# Shaping a minibinder for a Pelagicoccus SMP-30-like protein

The target is the SMP-30/Gluconolaconase/LRE-like region-containing protein from Pelagicoccus, or possibly one domain of it.

Target sequence: MNTITEISRLKAPADLPQSLAWHADALWMGSLATKRIYQIDVETWTVKSEFPAPGNPFGMVSSGEELRVLCGETEEDNRFIRRLIPAHGFDTAFKIQCPDDTGSQLGFDGSSLHVSQWYNQVVLSLSPNGDVLETYRSPRGICGQVIIGDYIYIANTADEETNDYYLGRIDTKSGEYEDLANIPFQARALAHDGESFWTNHRAAGETVKFSL

Starting binder: MSPELAERLEALEEAYDQEAEETGLPSNSPEVKFAMHKKRQKERIELLVAVHAEGVDQSKYRHLLSH

In silico complex, binder last:
């Protein structure tokens, strides 16, 4: 199995870069250090806008003209899906509770939100009310996801304490998983700009653009 | 690393060991990690931020590797 090919490695605009999403030709990133969401122009690597999040922004996904942000809230870090409207910020009335009060990252297939769960090693497809519609199994804990066509691409690891992470994918038609590449660092999040993947090397404060 | 941060990190490690002993499962098992996640997550995030701010290698502190 080959290692990912790093195309570029950039200093994140804030420490502890966590969530990522590609939306409207920009990379969006949430920081655990600041609890803020940043819209990044990838051509200049500058912040175009930023928003305070209602909790720890663990995951993010583009959904139509908006973003959904998976936030850890409460003393128990219960995980909720929140709505971010780029021109306005977070809609405080929108809140979907994640199953088992946990979730690592978000995906969207054009119809349904998907929540990955590191501890349960699954991706869950959700109804608009947060009910589970489908369950997709991963061989390891999921720390990033992005859906492209009929595949759920996942960053995953058996042991978060190592630098032995994997990029793989789940075929939503068959439910079968396939390893694609080794990620040699403790990755967080996964996004795709139409040509290349993006992830964070959180401990290094860096965002990494890569290909297979 | 400041002594206060070191003491808090040691206390967190001890809390994981206590949970593992009570459940009969390894402290790095998904079950123990999830239980401790629910019990201590606010503190774990605060410690993650503090470790990073002091330039300490967070990969050495397994219980700060939240998802």

All structures and outcomes here are computed rather than measured, so real binding may differ.

## The far end of the second helix and the loop beyond

What does L48->Y, a larger side chain in the binder's second helix, do to the starting design?

Result: Predicted binding is about the same. Like the leucine, the tyrosine rests against target L16, and it also reaches target R202 with a hydrogen bond. Elsewhere, binder H37 trades its hydrogen bonds to target D77 and Y119 for one to T102, so gains and losses may cancel. The starting design remains the parent, the best design so far, on which the next variant is built.

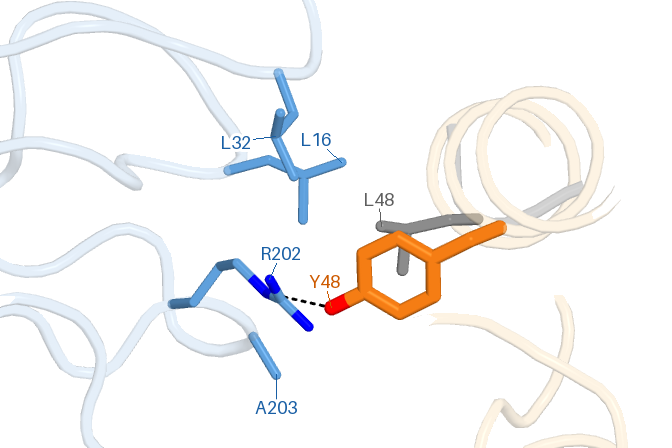
L48->Y, with the old side chain in gray, the new one in orange, and target L16, L32, R202 and A203 in blue. Here and below, any dashes link polar atoms that lie close in one sampled model; the text goes by what most predictions agree on, which may be fewer bonds.

How about Q58->H, in the loop after that helix?

Result: This variant is a better predicted binder. The glutamine touches only target A203, whereas the histidine keeps that contact and also lies against target R202, forming a hydrogen bond. A neutral histidine ring can both accept a hydrogen bond from arginine and offer it a flat face, which plausibly explains the gain. H58 is carried forward.

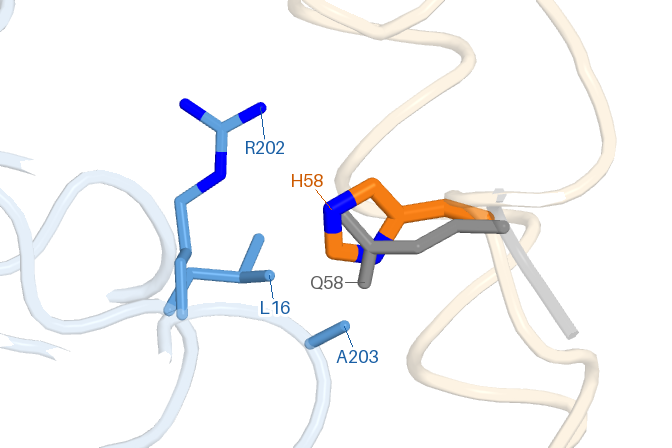
Q58->H beside target L16, R202 and A203.

What follows from S27->P + H58->Q, which puts proline in an earlier loop and restores the glutamine?

Result: The pair makes a poorer predicted binder. Binder position 27 has no lasting contact with the target as either serine or proline. Q58 gives up target R202 and only grazes A203. That fits the previous variant, although an effect of proline on the binder's backbone cannot be excluded. The parent keeps S27 and H58.

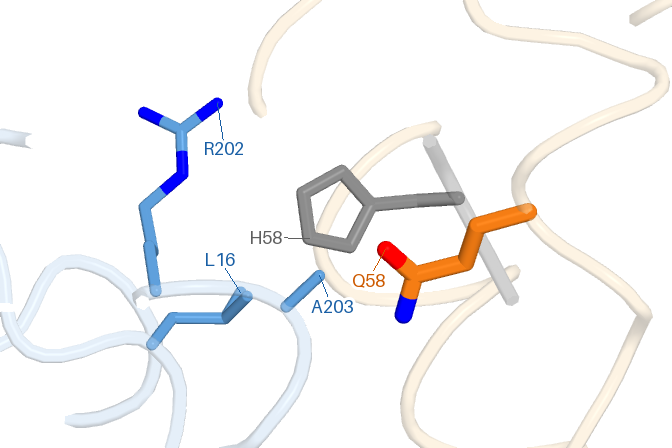
H58->Q with target L16, R202 and A203.

## The middle of the second helix

Suppose the helix takes an acid in its middle and a larger ring near its end: how does Q41->D + H52->Y fare?

Result: It is a better predicted binder, and the binder shifts on the target. Q41 hydrogen-bonds to target D77, while D41 forms a salt bridge with target R79 and a backbone hydrogen bond with E75, despite sitting near the like charge of D77. Y52 keeps the histidine's contacts with target D15 and L16 and extends to A203, hydrogen-bonding to its backbone. Binder H58 lets go of target R202, so the improvement does not depend on that contact. Either replacement could be responsible, and both enter the parent.

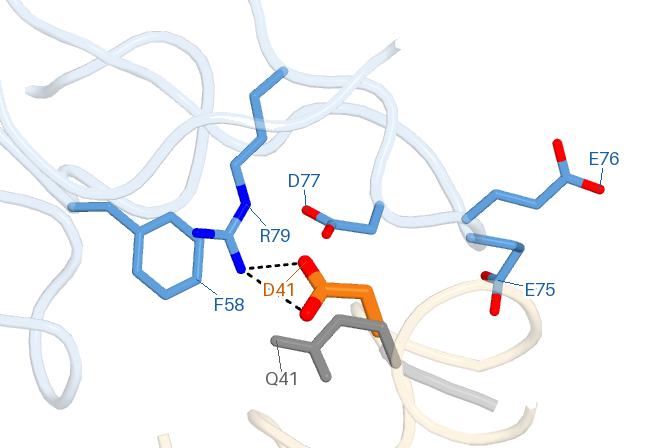
Q41->D among target F58, E75, E76, D77 and R79.

What happens with K42->M + I45->F, which removes a charge and adds an aromatic ring one helical turn along?

Result: A better predicted binder emerges, again with a shift in pose. K42 lies along target T74 and E75, while methionine covers the whole stretch from G72 to E75. F45 keeps the isoleucine's contacts with target L32 and F58 but leaves N56. A flexible, uncharged chain may fit that stretch more snugly, and a phenyl ring suits leucine and phenylalanine neighbours, but the two effects are not separated here. Both replacements are carried forward.

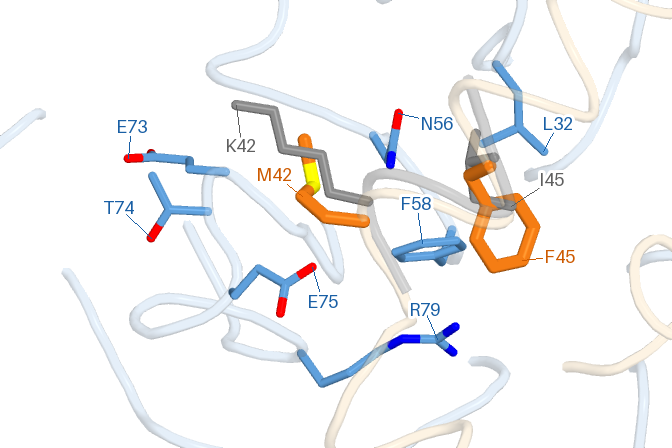
K42->M + I45->F with target L32, N56, F58, E73, T74 and E75.

Where does D41->H + S66->D lead, with an acid removed from the helix and another added to the binder's tail?

Result: This is a far poorer predicted binder. In the parent, D41 hydrogen-bonds to target N78 and pairs with R79. Histidine does neither, and lies instead against the acidic target residues E75, E76 and D77. S66 only brushes the target, whereas D66 meets target F58 and gains backbone hydrogen bonds to R188 and R202, but brings its charge close to D77. The lost salt bridge and the new repulsion are both plausible causes. The parent stands.

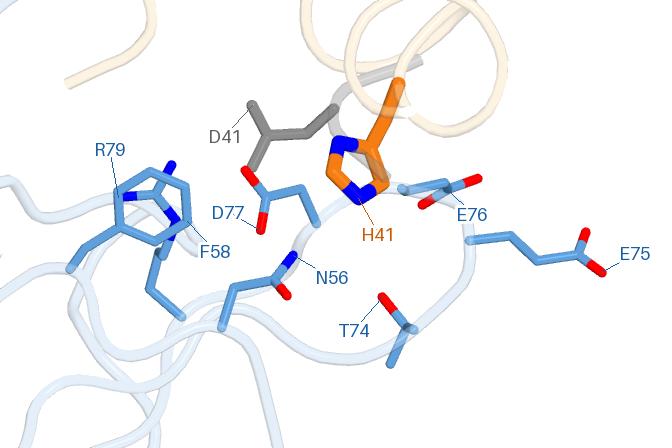
D41->H near target E75, E76, D77 and R79.

## The binder's tail

Does H67->F, at the binder's last residue, change anything?

Result: The variant is a comparable predicted binder. Both rings nestle against target W118, C143 and R188. Phenylalanine adds target S104 but lacks the histidine's hydrogen bonds with E160 and Y119. This suggests that those bonds are dispensable or offset by other contacts. H67 stays.

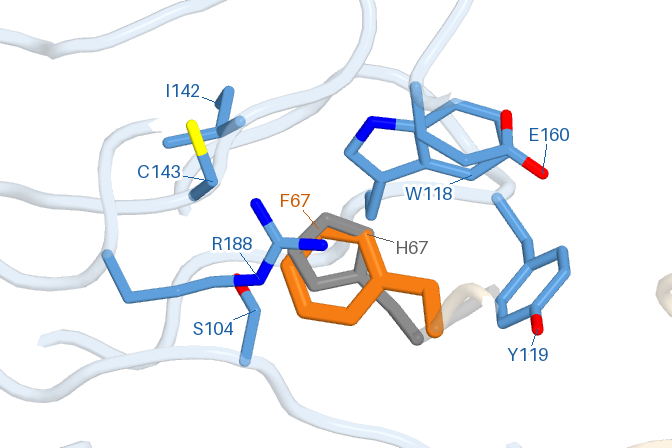
H67->F with target S104, W118, Y119, C143, E160 and R188.

And if the tail's positive charge moves to its tip, through R62->I + H67->K?

Result: Predicted binding hardly moves. Isoleucine leans on target E161 as the arginine does, so a charge seems unnecessary there. K67 stays against target W118 and touches Y119, but leaves C143 and R188 and approaches the positive R79. Elsewhere, binder K33 gains a salt bridge with target E161, which may compensate. Neither replacement is kept.

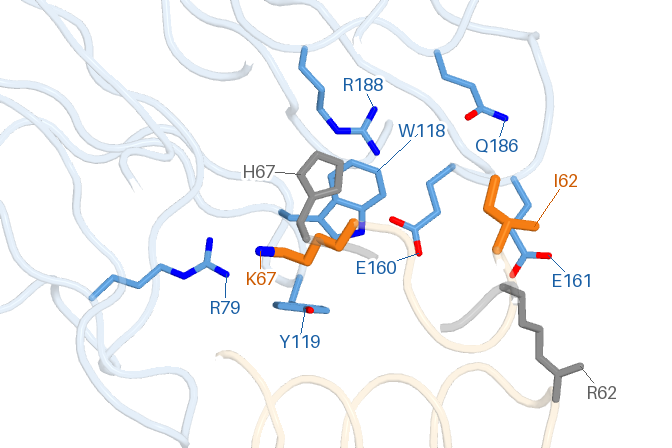
R62->I + H67->K with target R79, W118, Y119, E160, E161 and R188.

## Along the binding face of the second helix

What do two lysines in the helix, R44->K + L48->K, bring?

Result: They give a far poorer predicted binder. It cannot be placed reliably on the target, so there are no new contacts to interpret. In the parent, R44 sits near the like charge of target R79, and L48 rests on target L16. The first replacement preserves charge, while the second puts a charge at a hydrophobic contact. That makes L48->K the likelier culprit, though only by inference. The parent is unchanged.

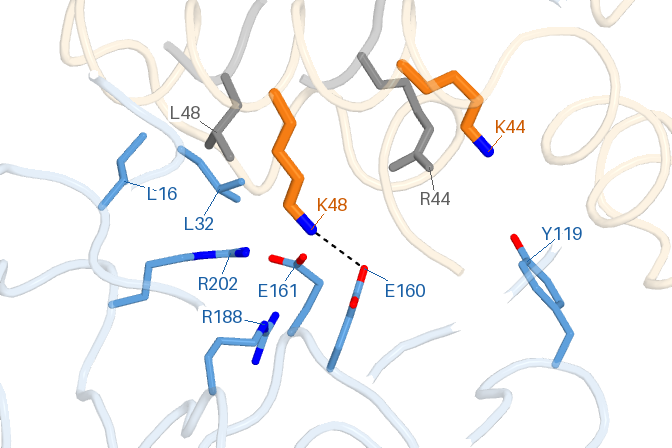
R44->K + L48->K, drawn with target L16, L32, Y119, E160, E161, R188 and R202.

What of R44->Y + L48->E, a ring and an acid at the same two positions?

Result: The variant is a poorer predicted binder than the parent. Y44 removes the like-charge pairing with target R79 but finds no stable partner. E48 still touches target L16 and forms a salt bridge with R202, while binder H58 loses target A203. A new salt bridge is evidently no guarantee of improvement. Both variants with a charge at position 48 fall behind, which hints that target L16 prefers an uncharged neighbour, but both also replace R44. Neither replacement is adopted.

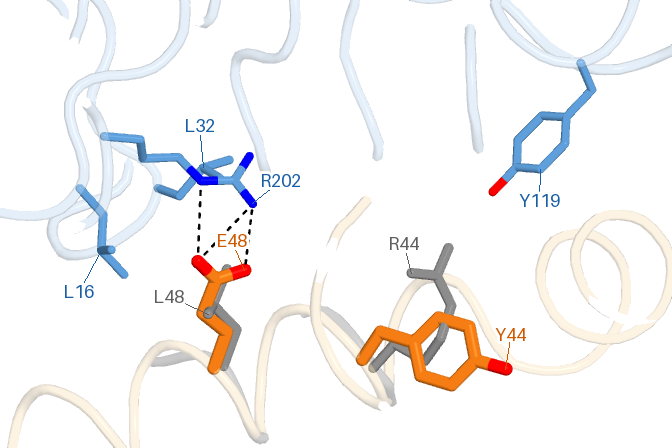
R44->Y + L48->E with target L16, L32, Y119 and R202.

How does the helix respond to R40->N + D41->Q, two neutral amides in place of two charges?

Result: A poorer predicted binder comes out. Binder position 40 only skims target E75, before and after. Q41 still touches target N78 and R79, but a hydrogen bond to R79 takes the place of the salt bridge. Further along, binder Y52 loses its hold on target A203. The loss of charge pairing may matter, as may that distant change or an indirect effect of N40. The parent retains R40 and D41.

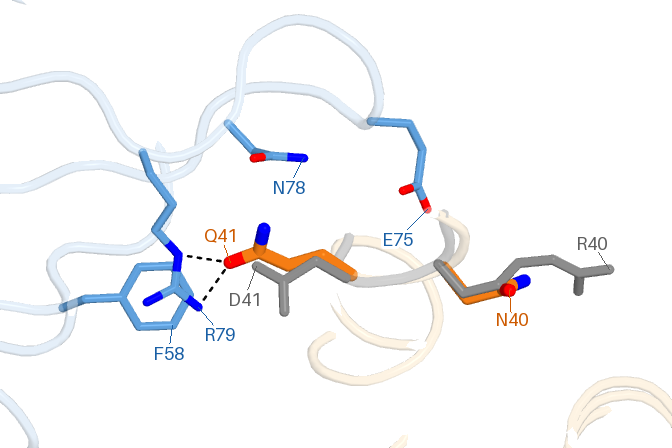
R40->N + D41->Q beside target F58, E75, N78 and R79.

What is the effect of F45->M alone, one hydrophobic side chain for another?

Result: Methionine makes a poorer predicted binder. It keeps target F58 and picks up N56, but loses L32. Binder M42 also slips from target E73, and binder Y52 loses its hydrogen bond to the target backbone at A203. This single replacement shows that position 45 matters in its own right. The rigid ring probably spans target L32 and F58 better than a flexible chain and helps seat the helix. F45 remains.

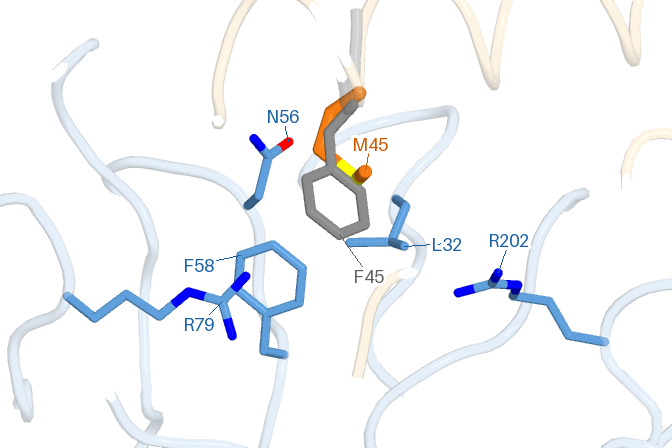
F45->M with target L32, N56, F58, R79 and R202.

## The near end of the second helix

How does K38->R + D41->I compare, with a larger basic group and a hydrophobic residue one turn apart?

Result: It is a poorer predicted binder. K38 engages target D100 through a salt bridge and a hydrogen bond to its backbone. Arginine keeps both, adds a salt bridge with target D77, and touches T102 and Y119. I41 settles against target F58, E76 and D77, but the aspartate's links to N78 and R79 are gone. Every variant that removes D41 loses the R79 salt bridge and fares worse, which points to that pairing, although each carries a second replacement. The parent stays as it is.

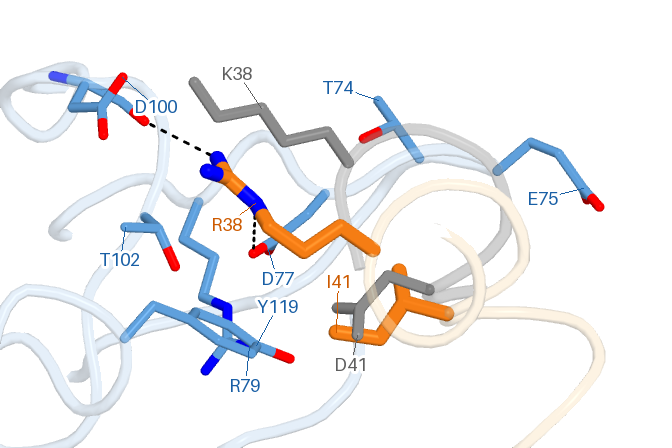
K38->R + D41->I among target E75, D77, R79, D100, T102 and Y119.

What does one added hydroxyl, F34->Y, amount to?

Result: The two designs are about equal as predicted binders. Tyrosine keeps the phenylalanine's contacts with target T102 and Y119 and loses N120. Its hydroxyl finds no hydrogen bond on the target, so it appears to be accommodated without contributing. F34 is retained.

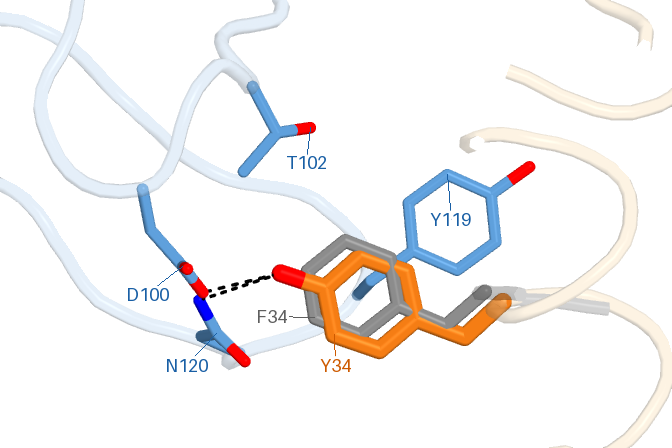
F34->Y next to target D100, T102, Y119 and N120.

And F34->K + S66->G, which swaps that ring for a charge and makes the tail more flexible?

Result: This variant is neither a better nor a poorer predicted binder. K34 leaves target T102 but still lies against Y119, and it gains a salt bridge with D100 and a hydrogen bond to N120. Polar contacts may thus substitute for the ring. Where serine scarcely meets the target, G66 makes backbone hydrogen bonds to target R188 and R202, as D66 does in the earlier variant, so those bonds seem unlikely to explain that variant's large drop. Neither replacement is carried forward.

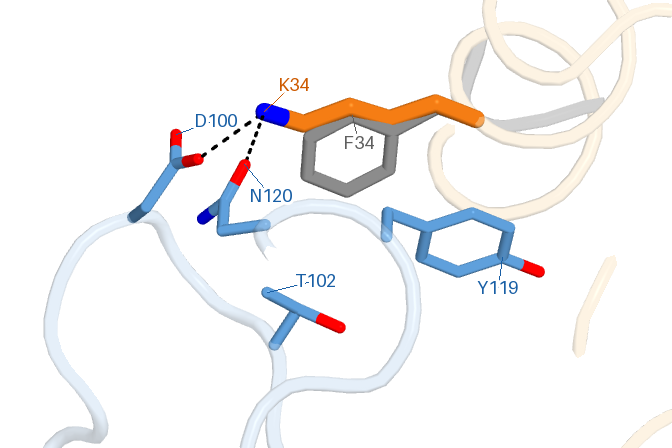
F34->K with target D100, T102, Y119 and N120.

## The whole interface

The best design overall carries Q41->D + K42->M + I45->F + H52->Y + Q58->H. It is a far better predicted binder than the start, and its interface is modelled with confidence.

Final binder: MSPELAERLEALEEAYDQEAEETGLPSNSPEVKFAMHKKRDMERFELLVAVYAEGVDHSKYRHLLSH

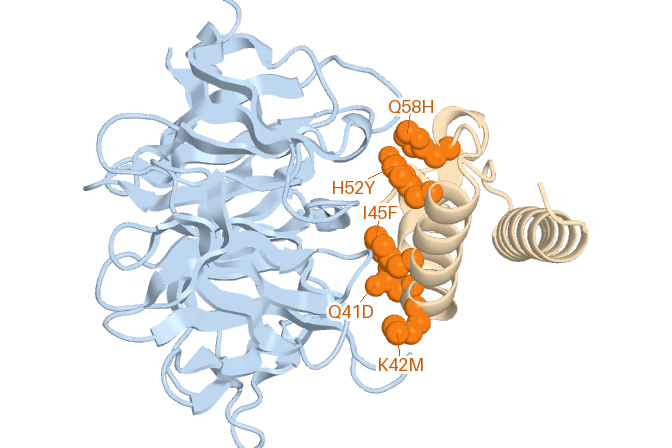
The final complex, with the target in pale blue, the binder in pale orange, and the side chains that differ from the start as orange spheres.

So what does this target want? The predictions favor a helix that pairs charges at one end of its binding face and lays uncharged side chains along the rest. Binder K38 pairs with target D100, and an aspartate at binder position 41 pairs with target R79. Methionine at 42 follows target G72 to E75, phenylalanine at 45 covers target L32 and F58, and leucine or tyrosine at 48 meets target L16. Tyrosine at 52 and histidine at 58 flank target A203. Single replacements support F45 and, in an earlier pose, H58, while the evidence for D41, M42 and Y52 comes from pairs.

The predictions are more permissive at binder positions 34, 62 and 67, where quite different side chains serve about equally while touching target Y119, E161 and W118, respectively. They disfavor trading the ring at 45 for methionine. On the less certain evidence of paired replacements, they also argue against giving up the acid at 41, putting either charge at 48, and placing an acid at 66 near target D77.